# Mutations in a minibinder against a Bacillaceae spore coat protein

Target, spore coat protein: MSCKDDKKHSHDTNCVCDVVNFINELQDVQHDNFCPTGCENPILGANCGGTSPLANTRPFVLFDKKGGIFLPASCFNIINPGSMTSDAFELPIPVPSPFLRVEDVDCDCCAVLRVLVPDVSNLSSGALDDLIRELSLFLPTTNHPSTQADFQAIARTLICKYQNGITFRDTGGGSGVSPRLTTEFFGLASTNFCITVDLQCFCAIQCLRDTFIGRV

Starting minibinder: MGKGEDVIYDASKVGAKDIVDEIEPYLSKKEQFYLPLSALMIAQLKEGEEMYFSRFRFWVEDGKLFIRRL

Structure prediction before any mutation:
């Protein structure tokens, strides 16, 4: 008997539990004949209009019942960044991150989720500088202690930049080249941090563009 | 900031931007990317807690946030 005999949710309801179960099955198998966007796109690598033929992950973000982004508050060890340099990923990095991968779901809609972190190893210097600047804009200064709203703002910025890319003015690296608006995308990397959650505690799920995660 | 010399802030007043500004010059570009996310957490350290980022140790003692380059 399957963990959940509630196949009426297979009518494309967007209950968090049903969507996470679908993502788990999708990451193990591939189906044809689905909506090409959103959580129920059956082609891993084609979510949200992109094409990533090596993708093995449909990352997502969860929203708690107050509408806040679920943001695990823990230190991470980044375990397999897939980076061409390793200095940022060889360190224990206490980074909050909203990016999640489902590793397992049981019969009661309790899931094992892996926290993912941004992998900026493939960004050009211009894109990375722009991303750092955007993140720094939300930081509290002296006499303004950090609040939950600050964590939410930085999480929203990361999600938007991951999904839509980083658009910046690219000079082309050389004299005499006219500046252009260029868009670059960053990937995600695994962490050692897995959490067990009750999926029924969340009111919404936002699926993001598919990506490749090494060692999943 | 020099090696072996502590930088000290009032733990009740330090902001995440202060932490970024203090250590960013000693970090690689990739570390600089992760720093804003961690700085929010470092700025919230409570008495007796500690955290590491790159070659820096952060801890709160007697109401002060100490930063030491290792």
């Amino acid at each position: 008997m399957s963990c959940k005999d509630d196949k009426k949710h297979s009518h494309d309801t967007n209950c968090v539990c049903d969507v996470v179960n679908f993502i788990n099955e999708l990451q193990d198998v591939q189906h044809d004949n689905f909506c090409p966007t959103g959580c129920e796109n059956p082609i891993l690598g084609a979510n949200c209009g992109g094409t990533s033929p090596l993708a093995n992950t449909r990352p997502f973000v969860l929203f708690d019942k107050k509408g806040g982004i679920f943001l695990p508050a823990s230190c991470f060890n980044i375990i397999n960044p897939g980076s061409m340099t390793s200095d940022a990923f060889e360190l224990p990095i206490p980074v909050p991150s909203p990016f999640l991968r489902v590793e397992d779901v049981d019969c009661d809609c309790c899931a094992v989720l892996r926290v993912l972190v941004p992998d900026v190893s493939n960004l050009s210097s211009g894109a990375l500088d722009d991303l750092i600047r955007e993140l720094s804009l939300f930081l509290p200064t002296t006499n303004h202690p950090s609040t939950q709203a600050d964590f939410q703002a930085i999480a929203r910025t990361l999600i938007c930049k991951y999904q839509n890319g980083i658009t910046f003015r690219d000079t082309g690296g050389g004299s005499g080249v006219s500046p252009r608006l260029t868009t670059e995308f960053f990937g995600l990397a695994s962490t050692n941090f897995c959490i067990t959650v009750d999926l029924q505690c969340f009111c919404a799920i936002q699926c993001l563009r598919d990506t490749f995660i090494g060692r999943v | 900031m020099g090696k072996g010399e502590d930088v000290i802030y009032d733990a009740s007043k330090v902001g995440a931007k202060d932490i970024v500004d203090e250590i960013e010059p000693y970090l690689s570009k990739k570390e600089q990317f992760y720093l804003p996310l961690s700085a929010l957490m470092i700025a919230q350290l409570k008495e007796g807690e500690e955290m590491y980022f790159s070659r820096f140790r952060f801890w709160v003692e007697d109401g002060k946030l100490f930063i030491r380059r290792l």

All structures and binding outcomes below are computed, and none has been measured in an experiment.

1. With A16D, the variant ranks far worse than the starting design, which remains the baseline. Binder Ala16, in the first helix, rests against target Leu139 and shares a backbone hydrogen bond with target Pro140. The aspartate variant cannot be placed reliably, probably because a carboxylate is costly to bury against these nonpolar residues.

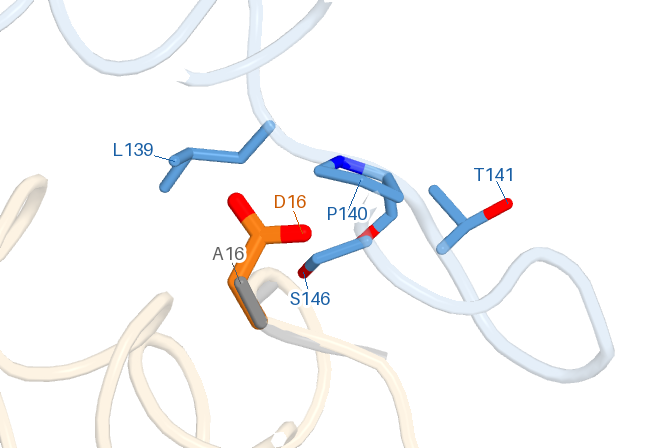
A16D is overlaid on the baseline pose near Leu139, Pro140 and Thr141, with the old side chain gray, the new one orange and target residues blue. In every panel, a dashed line is a polar contact in that particular model; the text follows the consensus of the predictions, so the two can differ.

2. F33W/S54D sharply lowers predicted affinity and is dropped. Binder Phe33, in the second helix, sits in a hydrophobic pocket of target Pro118, Val120, Leu128, Leu131, Leu135 and Leu158, whereas binder loop residue Ser54 only grazes target Leu91. No dependable binding mode emerges. Tryptophan may be too large for the pocket, although the new aspartate could also contribute.

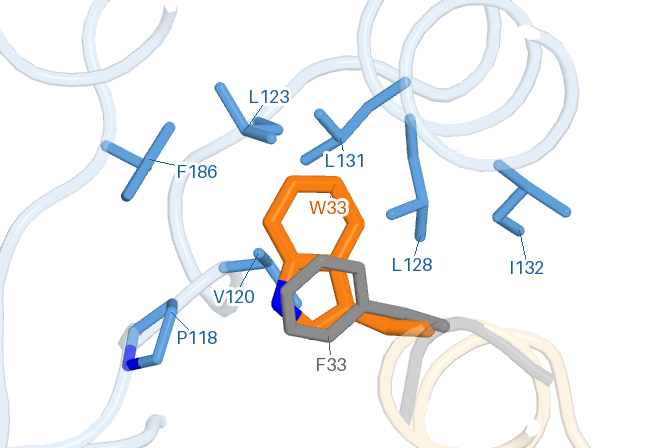
F33W is overlaid on the baseline pose among target Pro118, Val120, Leu128 and Leu131.

3. K29M/Q32I/S38I ranks worse, leaving the baseline unchanged. All three sites lie in the binder's second helix. Met29 keeps the lysine's contact with target Leu128 but gives up its salt bridge to target Asp129. Ile32 meets target Ile132, as the glutamine did, and Ile38 trades a hydrogen bond to the backbone of target Pro94 for contact with target Ile93. Binder Tyr34 also loses its hydrogen bond to the target Pro118 backbone. The lost polar interactions may outweigh the added hydrophobic surface.

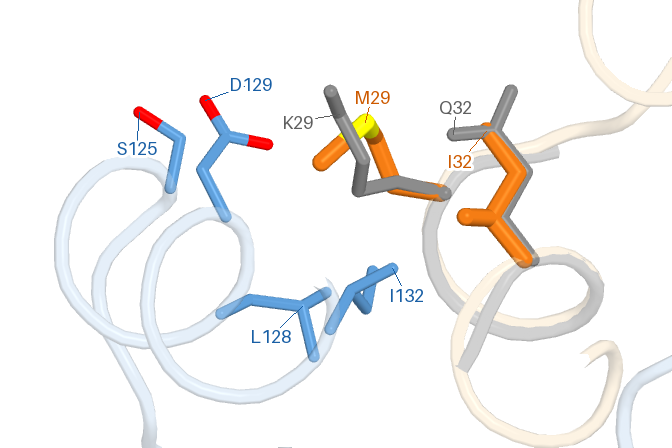
K29M and Q32I are shown with target Ser125, Leu128, Asp129 and Ile132.

4. A43T raises predicted affinity and becomes the baseline. Binder Ala43, late in the second helix, hardly reaches target Ser146, whereas threonine forms a hydrogen bond with it. A short hydroxyl-bearing side chain appears well matched to this polar loop residue, even though binder Lys17 and Lys29 lose contact with target Leu139 and Leu128, respectively.

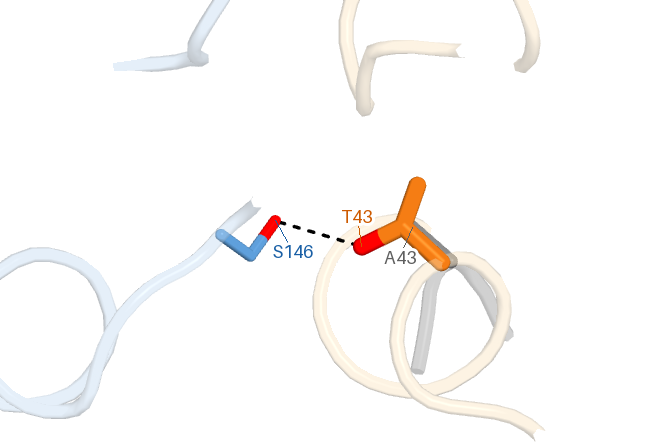
A43T is shown beside target Ser146.

5. The Y34I/L37A variant ranks far worse and is not kept. In the baseline, binder Tyr34 hydrogen-bonds to the backbone of target Pro118, and binder Leu37 lies against target Pro96, Ile154 and Leu158. Isoleucine cannot make that bond, and alanine would leave hydrophobic space unfilled. Either loss could explain why the model finds no convincing arrangement.

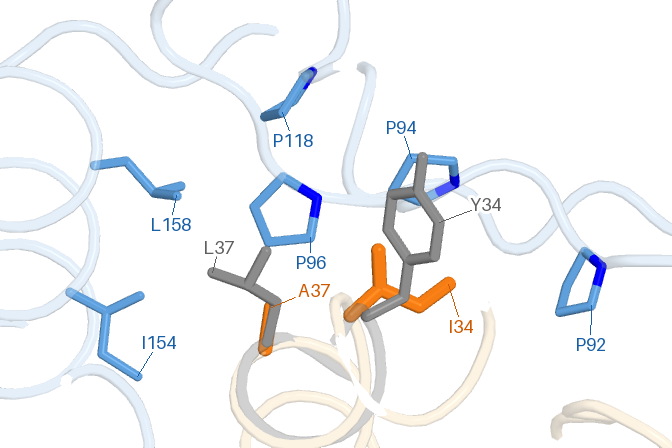
L37A and Y34I are overlaid on the baseline pose near target Pro96, Pro118, Ile154 and Leu158.

6. Predicted affinity falls steeply for G15Q/Y34F, so the baseline stands. Binder Phe34 contacts target Ile78, Ile93, Val95 and Val117 but lacks the hydroxyl that bonded to target Pro118. Gln15, replacing a binder loop glycine with little contact, hydrogen-bonds to the target Thr141 backbone, while nearby binder Lys13 loses its hold on target Asn143. The missing hydroxyl and the rearranged loop are both plausible causes.

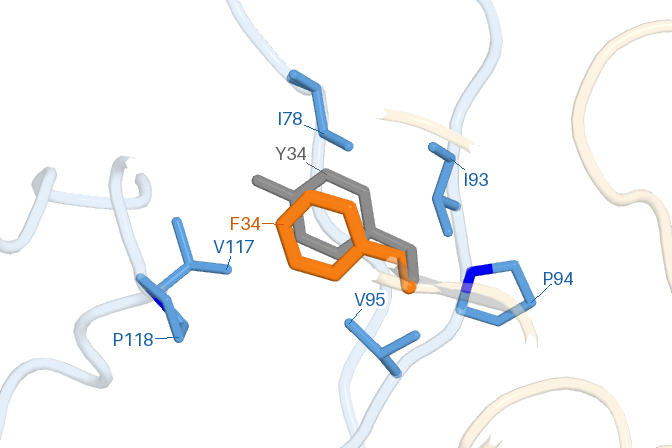
Y34F is shown with target Ile78, Ile93, Val95, Val117 and Pro118.

7. P36L/S54T ranks better and is carried forward. Binder Leu36 retains the proline's contacts with target Leu135 and Leu139 and adds target Ile132. Leucine suits this hydrophobic helix face, and it restores a backbone NH within the binder's own helix. Binder Thr54 reaches target Phe89, whereas the serine made only marginal contact with the target. Both mutations add nonpolar contact, and their contributions cannot be separated.

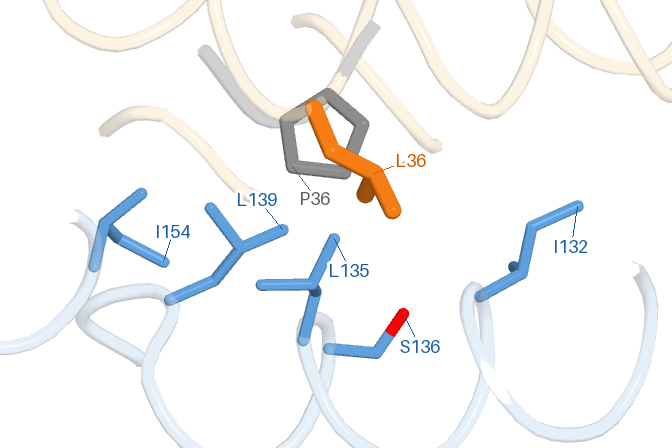
P36L is shown with target Ile132, Leu135, Ser136 and Leu139.

8. E31D/L36Y/L37E ranks far worse and is discarded. In the baseline, binder Glu31 touches target Phe89, Leu36 covers target Ile132, Leu135 and Leu139, and Leu37 meets target Val95 and Leu158. The variant has no reliable placement. A buried charge at position 37 is a likely problem, though the bulky tyrosine and shortened acid may add to it.

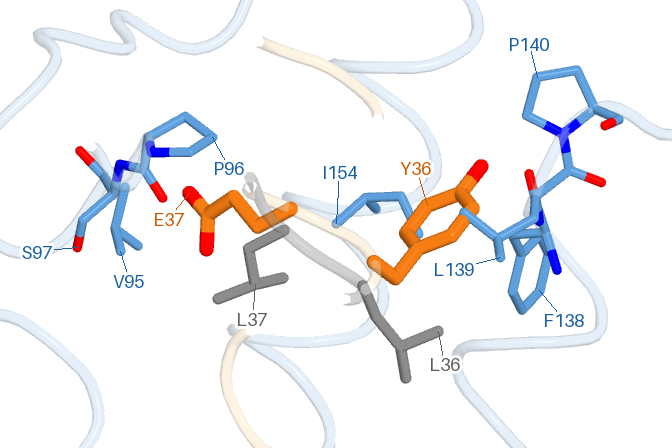
L37E and L36Y are overlaid on the baseline pose near target Val95, Pro96, Leu139 and Ile154.

9. K13E/Q44E leaves predicted affinity about level and is not adopted. Binder Lys13 only skims target Asn143 in this baseline, while Glu13 touches it and forms a backbone-to-backbone hydrogen bond. Binder Glu44 stays against target Phe151 but loses the glutamine's bond to the target Ser146 backbone. The gain and loss may cancel, or both may matter little.

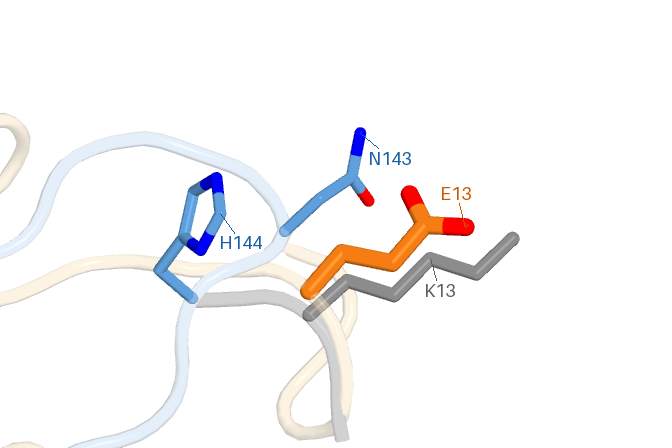
K13E is shown beside target Asn143 and His144.

10. Predicted affinity rises with S28N/Q32I/S38I, which becomes the baseline. Binder Ile32 turns a glancing contact with target Ile132 into a firm one. Binder Ile38 exchanges the serine's bond to target Pro94 for nonpolar contact with target Ile93 and Val95. Binder loop residue Asn28 makes no lasting contact, but neighboring Lys29 gains a hydrogen bond to target Ser125. The same isoleucines accompanied K29M in variant 3, which suggests that losing the lysine was costly there, although the baseline and position 28 also differ.

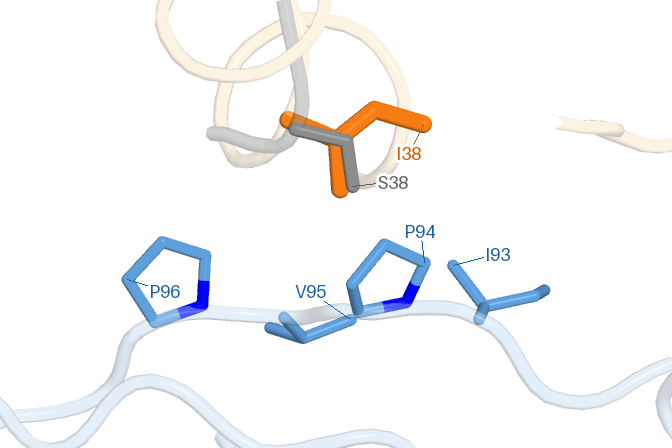
S38I is shown with target Ile93, Pro94, Val95 and Pro96.

11. L36F ranks far worse, and leucine is retained. Binder Phe36 keeps the contacts with target Ile132, Leu135 and Ser136 and adds target Leu139. Elsewhere, binder Leu40 loses target Leu139 and binder Phe53 loses target Phe89. These exchanges do not readily explain so large a drop, but the rigid ring may fit this surface less well than leucine does.

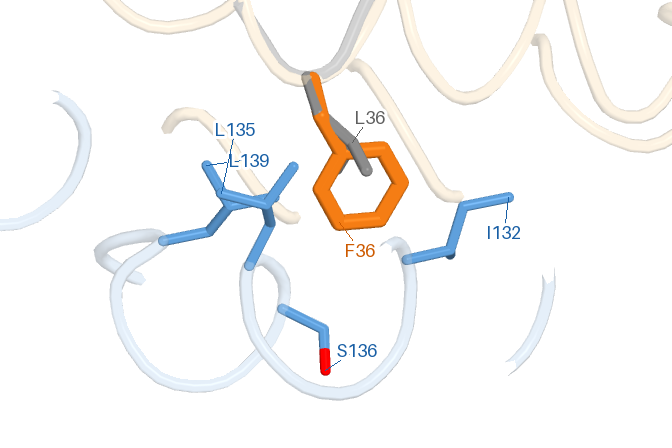
L36F is shown with target Ile132, Leu135, Ser136 and Leu139.

12. D18Y/L37M/Y52W lowers predicted affinity and is set aside. Binder Met37 preserves the leucine's contacts with target Val95, Pro118 and Leu158, and Trp52, on a binder strand, stays against target Leu91. The clearest change is in the binder's first helix, where Tyr18 touches target Asn143 but loses the aspartate's hydrogen bonds to the side chain and backbone of target Thr142. Binder Ala16 also parts from target Leu139 and Pro140. Weaker anchoring to this target loop may account for the decline.

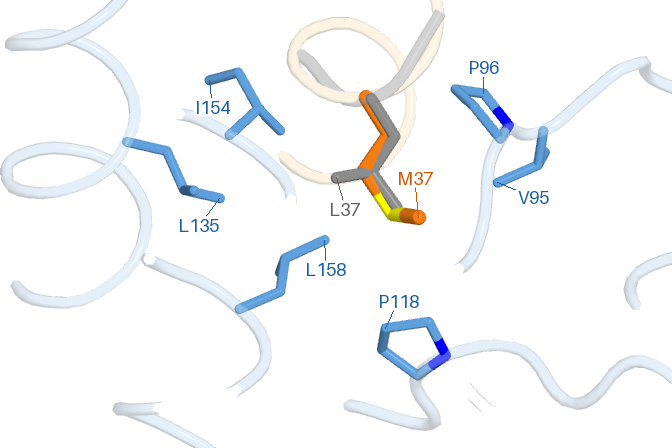
L37M is shown among target Val95, Pro118, Ile154 and Leu158.

13. D18S/L40Y/T43Q ranks worse, so the baseline holds. Binder Ser18 bonds to the target Thr141 backbone in place of Thr142, and binder Gln43 bonds to target Asn143 in place of Ser146. Binder Tyr40 keeps the leucine's contacts with target Leu139, Pro140, Asp150 and Phe151, adds target Thr147 and Ile154, and hydrogen-bonds to the target Phe138 backbone. The extra contacts bring no net benefit, perhaps because the original bonds to Thr142 and Ser146 are worth more.

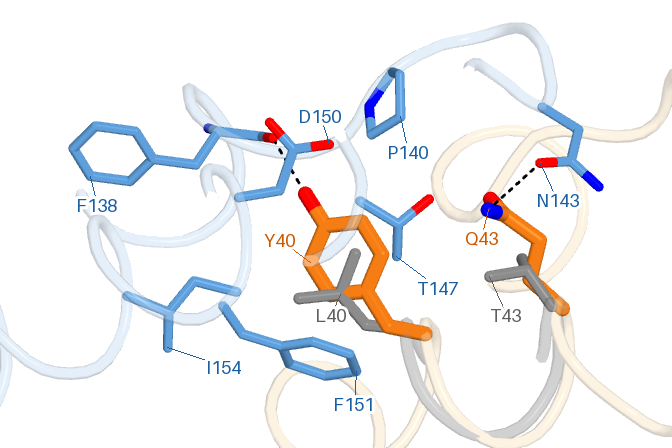
L40Y and T43Q are shown with target Phe138, Pro140, Asn143, Asp150 and Phe151.

14. With S12L/L40D/T54V, predicted affinity falls sharply and the baseline is kept. Binder Ser12 has little contact with target Pro145, and binder Thr54 lies against target Phe89, which valine could plausibly do too. Position 40 is the likeliest reason that no trustworthy complex is found, since aspartate would put a charge among target Leu139, Pro140 and Phe151, next to the like-charged Asp150.

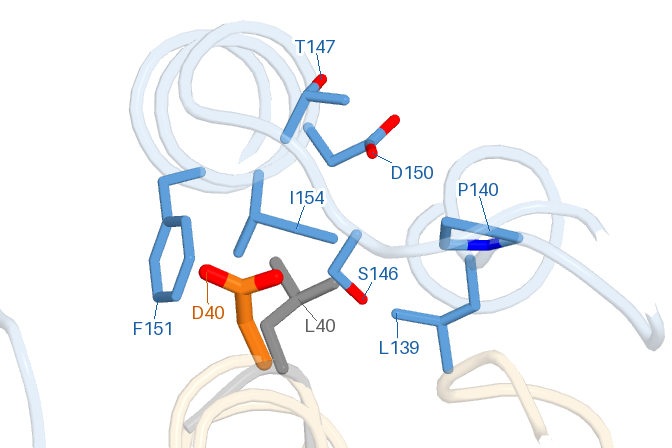
L40D is overlaid on the baseline pose near target Leu139, Pro140, Asp150 and Phe151.

15. K30Y/Y52F ranks about the same and does not replace the baseline. Binder Tyr30 contacts target Val120 and Leu128, where the lysine lay against target Pro81 and Gly82. Binder Phe52 keeps the tyrosine's contact with target Leu91. Position 30 seems able to use either surface, and the hydroxyl at position 52 appears dispensable.

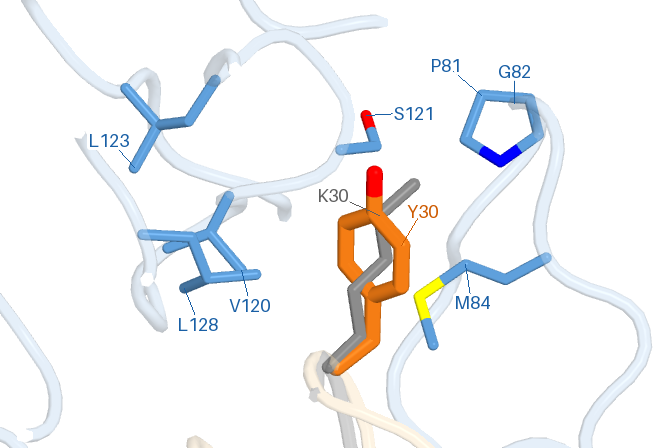
K30Y is shown with target Pro81, Gly82, Val120 and Leu128.

16. K13Q/F33L ranks worse and is not carried forward. Binder Gln13 preserves the backbone hydrogen bond to target Asn143. Binder Leu33 retains target Val120 and Leu131 and gains Ile132, but no longer reaches target Pro118, Leu128, Leu135 or Leu158. An underfilled pocket is the probable cause. Together with variant 2, this suggests that phenylalanine is close to the ideal size.

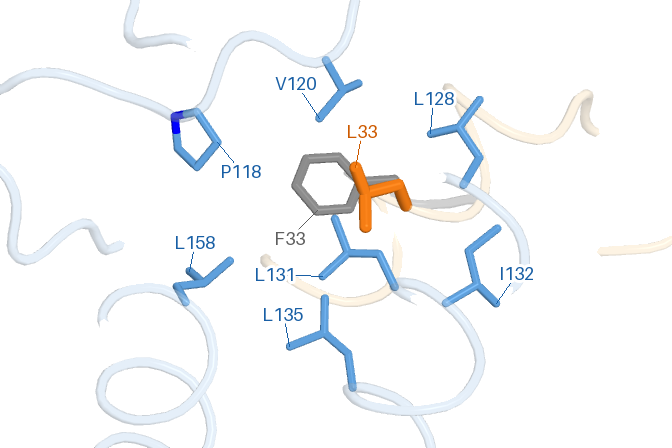
F33L is shown among target Pro118, Val120, Leu128, Leu131, Leu135 and Leu158.

17. L36F/L37R brings a large fall in predicted affinity and is dropped. Binder Leu36 lies against target Ile132, Leu135 and Ser136, and binder Leu37 against target Val95, Pro118 and Leu158. L36F alone already ranks far worse, but here no credible binding mode remains either, which suggests that arginine is poorly tolerated in this nonpolar site.

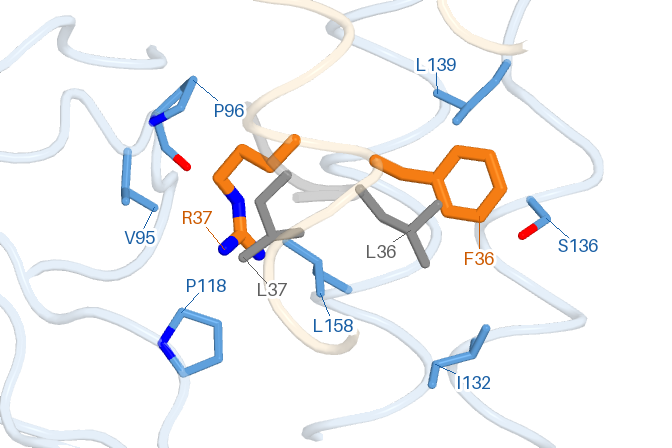
L37R and L36F are overlaid on the baseline pose near target Val95, Pro118, Ile132 and Leu158.

18. The S12A/Y34R/L40G variant ranks far worse, and the baseline is retained. Binder Ala12, like the serine, scarcely meets target Pro145. Binder Arg34 loses the tyrosine's contacts with target Ile78 and Val120 and its bond to Pro118, while binder Gly40 gives up nearly all the leucine's contact with the target. The binder shifts position, probably because both anchors are removed together.

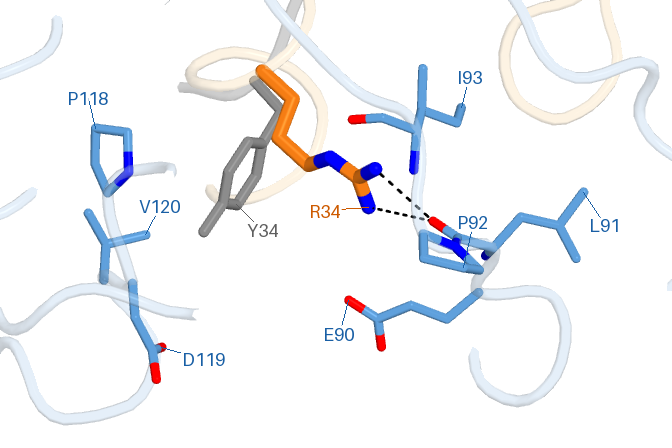
Y34R is shown with target Leu91, Ile93, Pro118 and Val120.

The best design is variant 10, which carries S28N/Q32I/P36L/S38I/A43T/S54T. It ranks far better than the starting design, and its interface is predicted with confidence.

Final minibinder: MGKGEDVIYDASKVGAKDIVDEIEPYLNKKEIFYLLLIALMITQLKEGEEMYFTRFRFWVEDGKLFIRRL

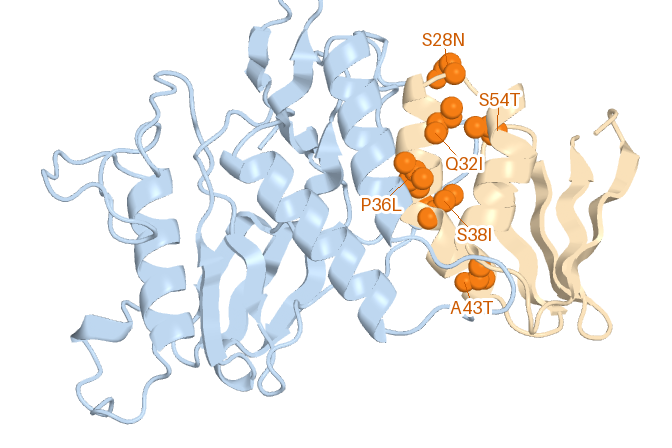
The final complex is shown with the target pale blue, the binder pale orange and side chains that differ from the start as orange spheres.

The predictions favor a binder whose second helix presents closely fitted hydrophobic side chains. Binder Phe33 fills the pocket around target Val120, Leu131 and Leu135, Leu37 meets target Val95 and Leu158, and Leu40 sits between target Leu139 and Phe151. Aliphatic residues extend this face, with binder Ile32 and Leu36 at target Ile132, and Ile38 at target Ile93 and Val95.

Around that core, the favored designs keep specific polar pairs: binder Tyr34 with the target Pro118 backbone, Lys29 with target Asp129, Asp18 with target Thr142, and Thr43 with target Ser146. Binder positions 13, 30, 44 and 52 appear more tolerant.

The predictions argue against charge at binder positions 16, 37 and 40, small residues at 37 and 40, aromatic rings at 36, resizing Phe33 and replacing Tyr34. Only A43T, A16D and L36F are tested alone, so the other preferences are inferred from combined mutations.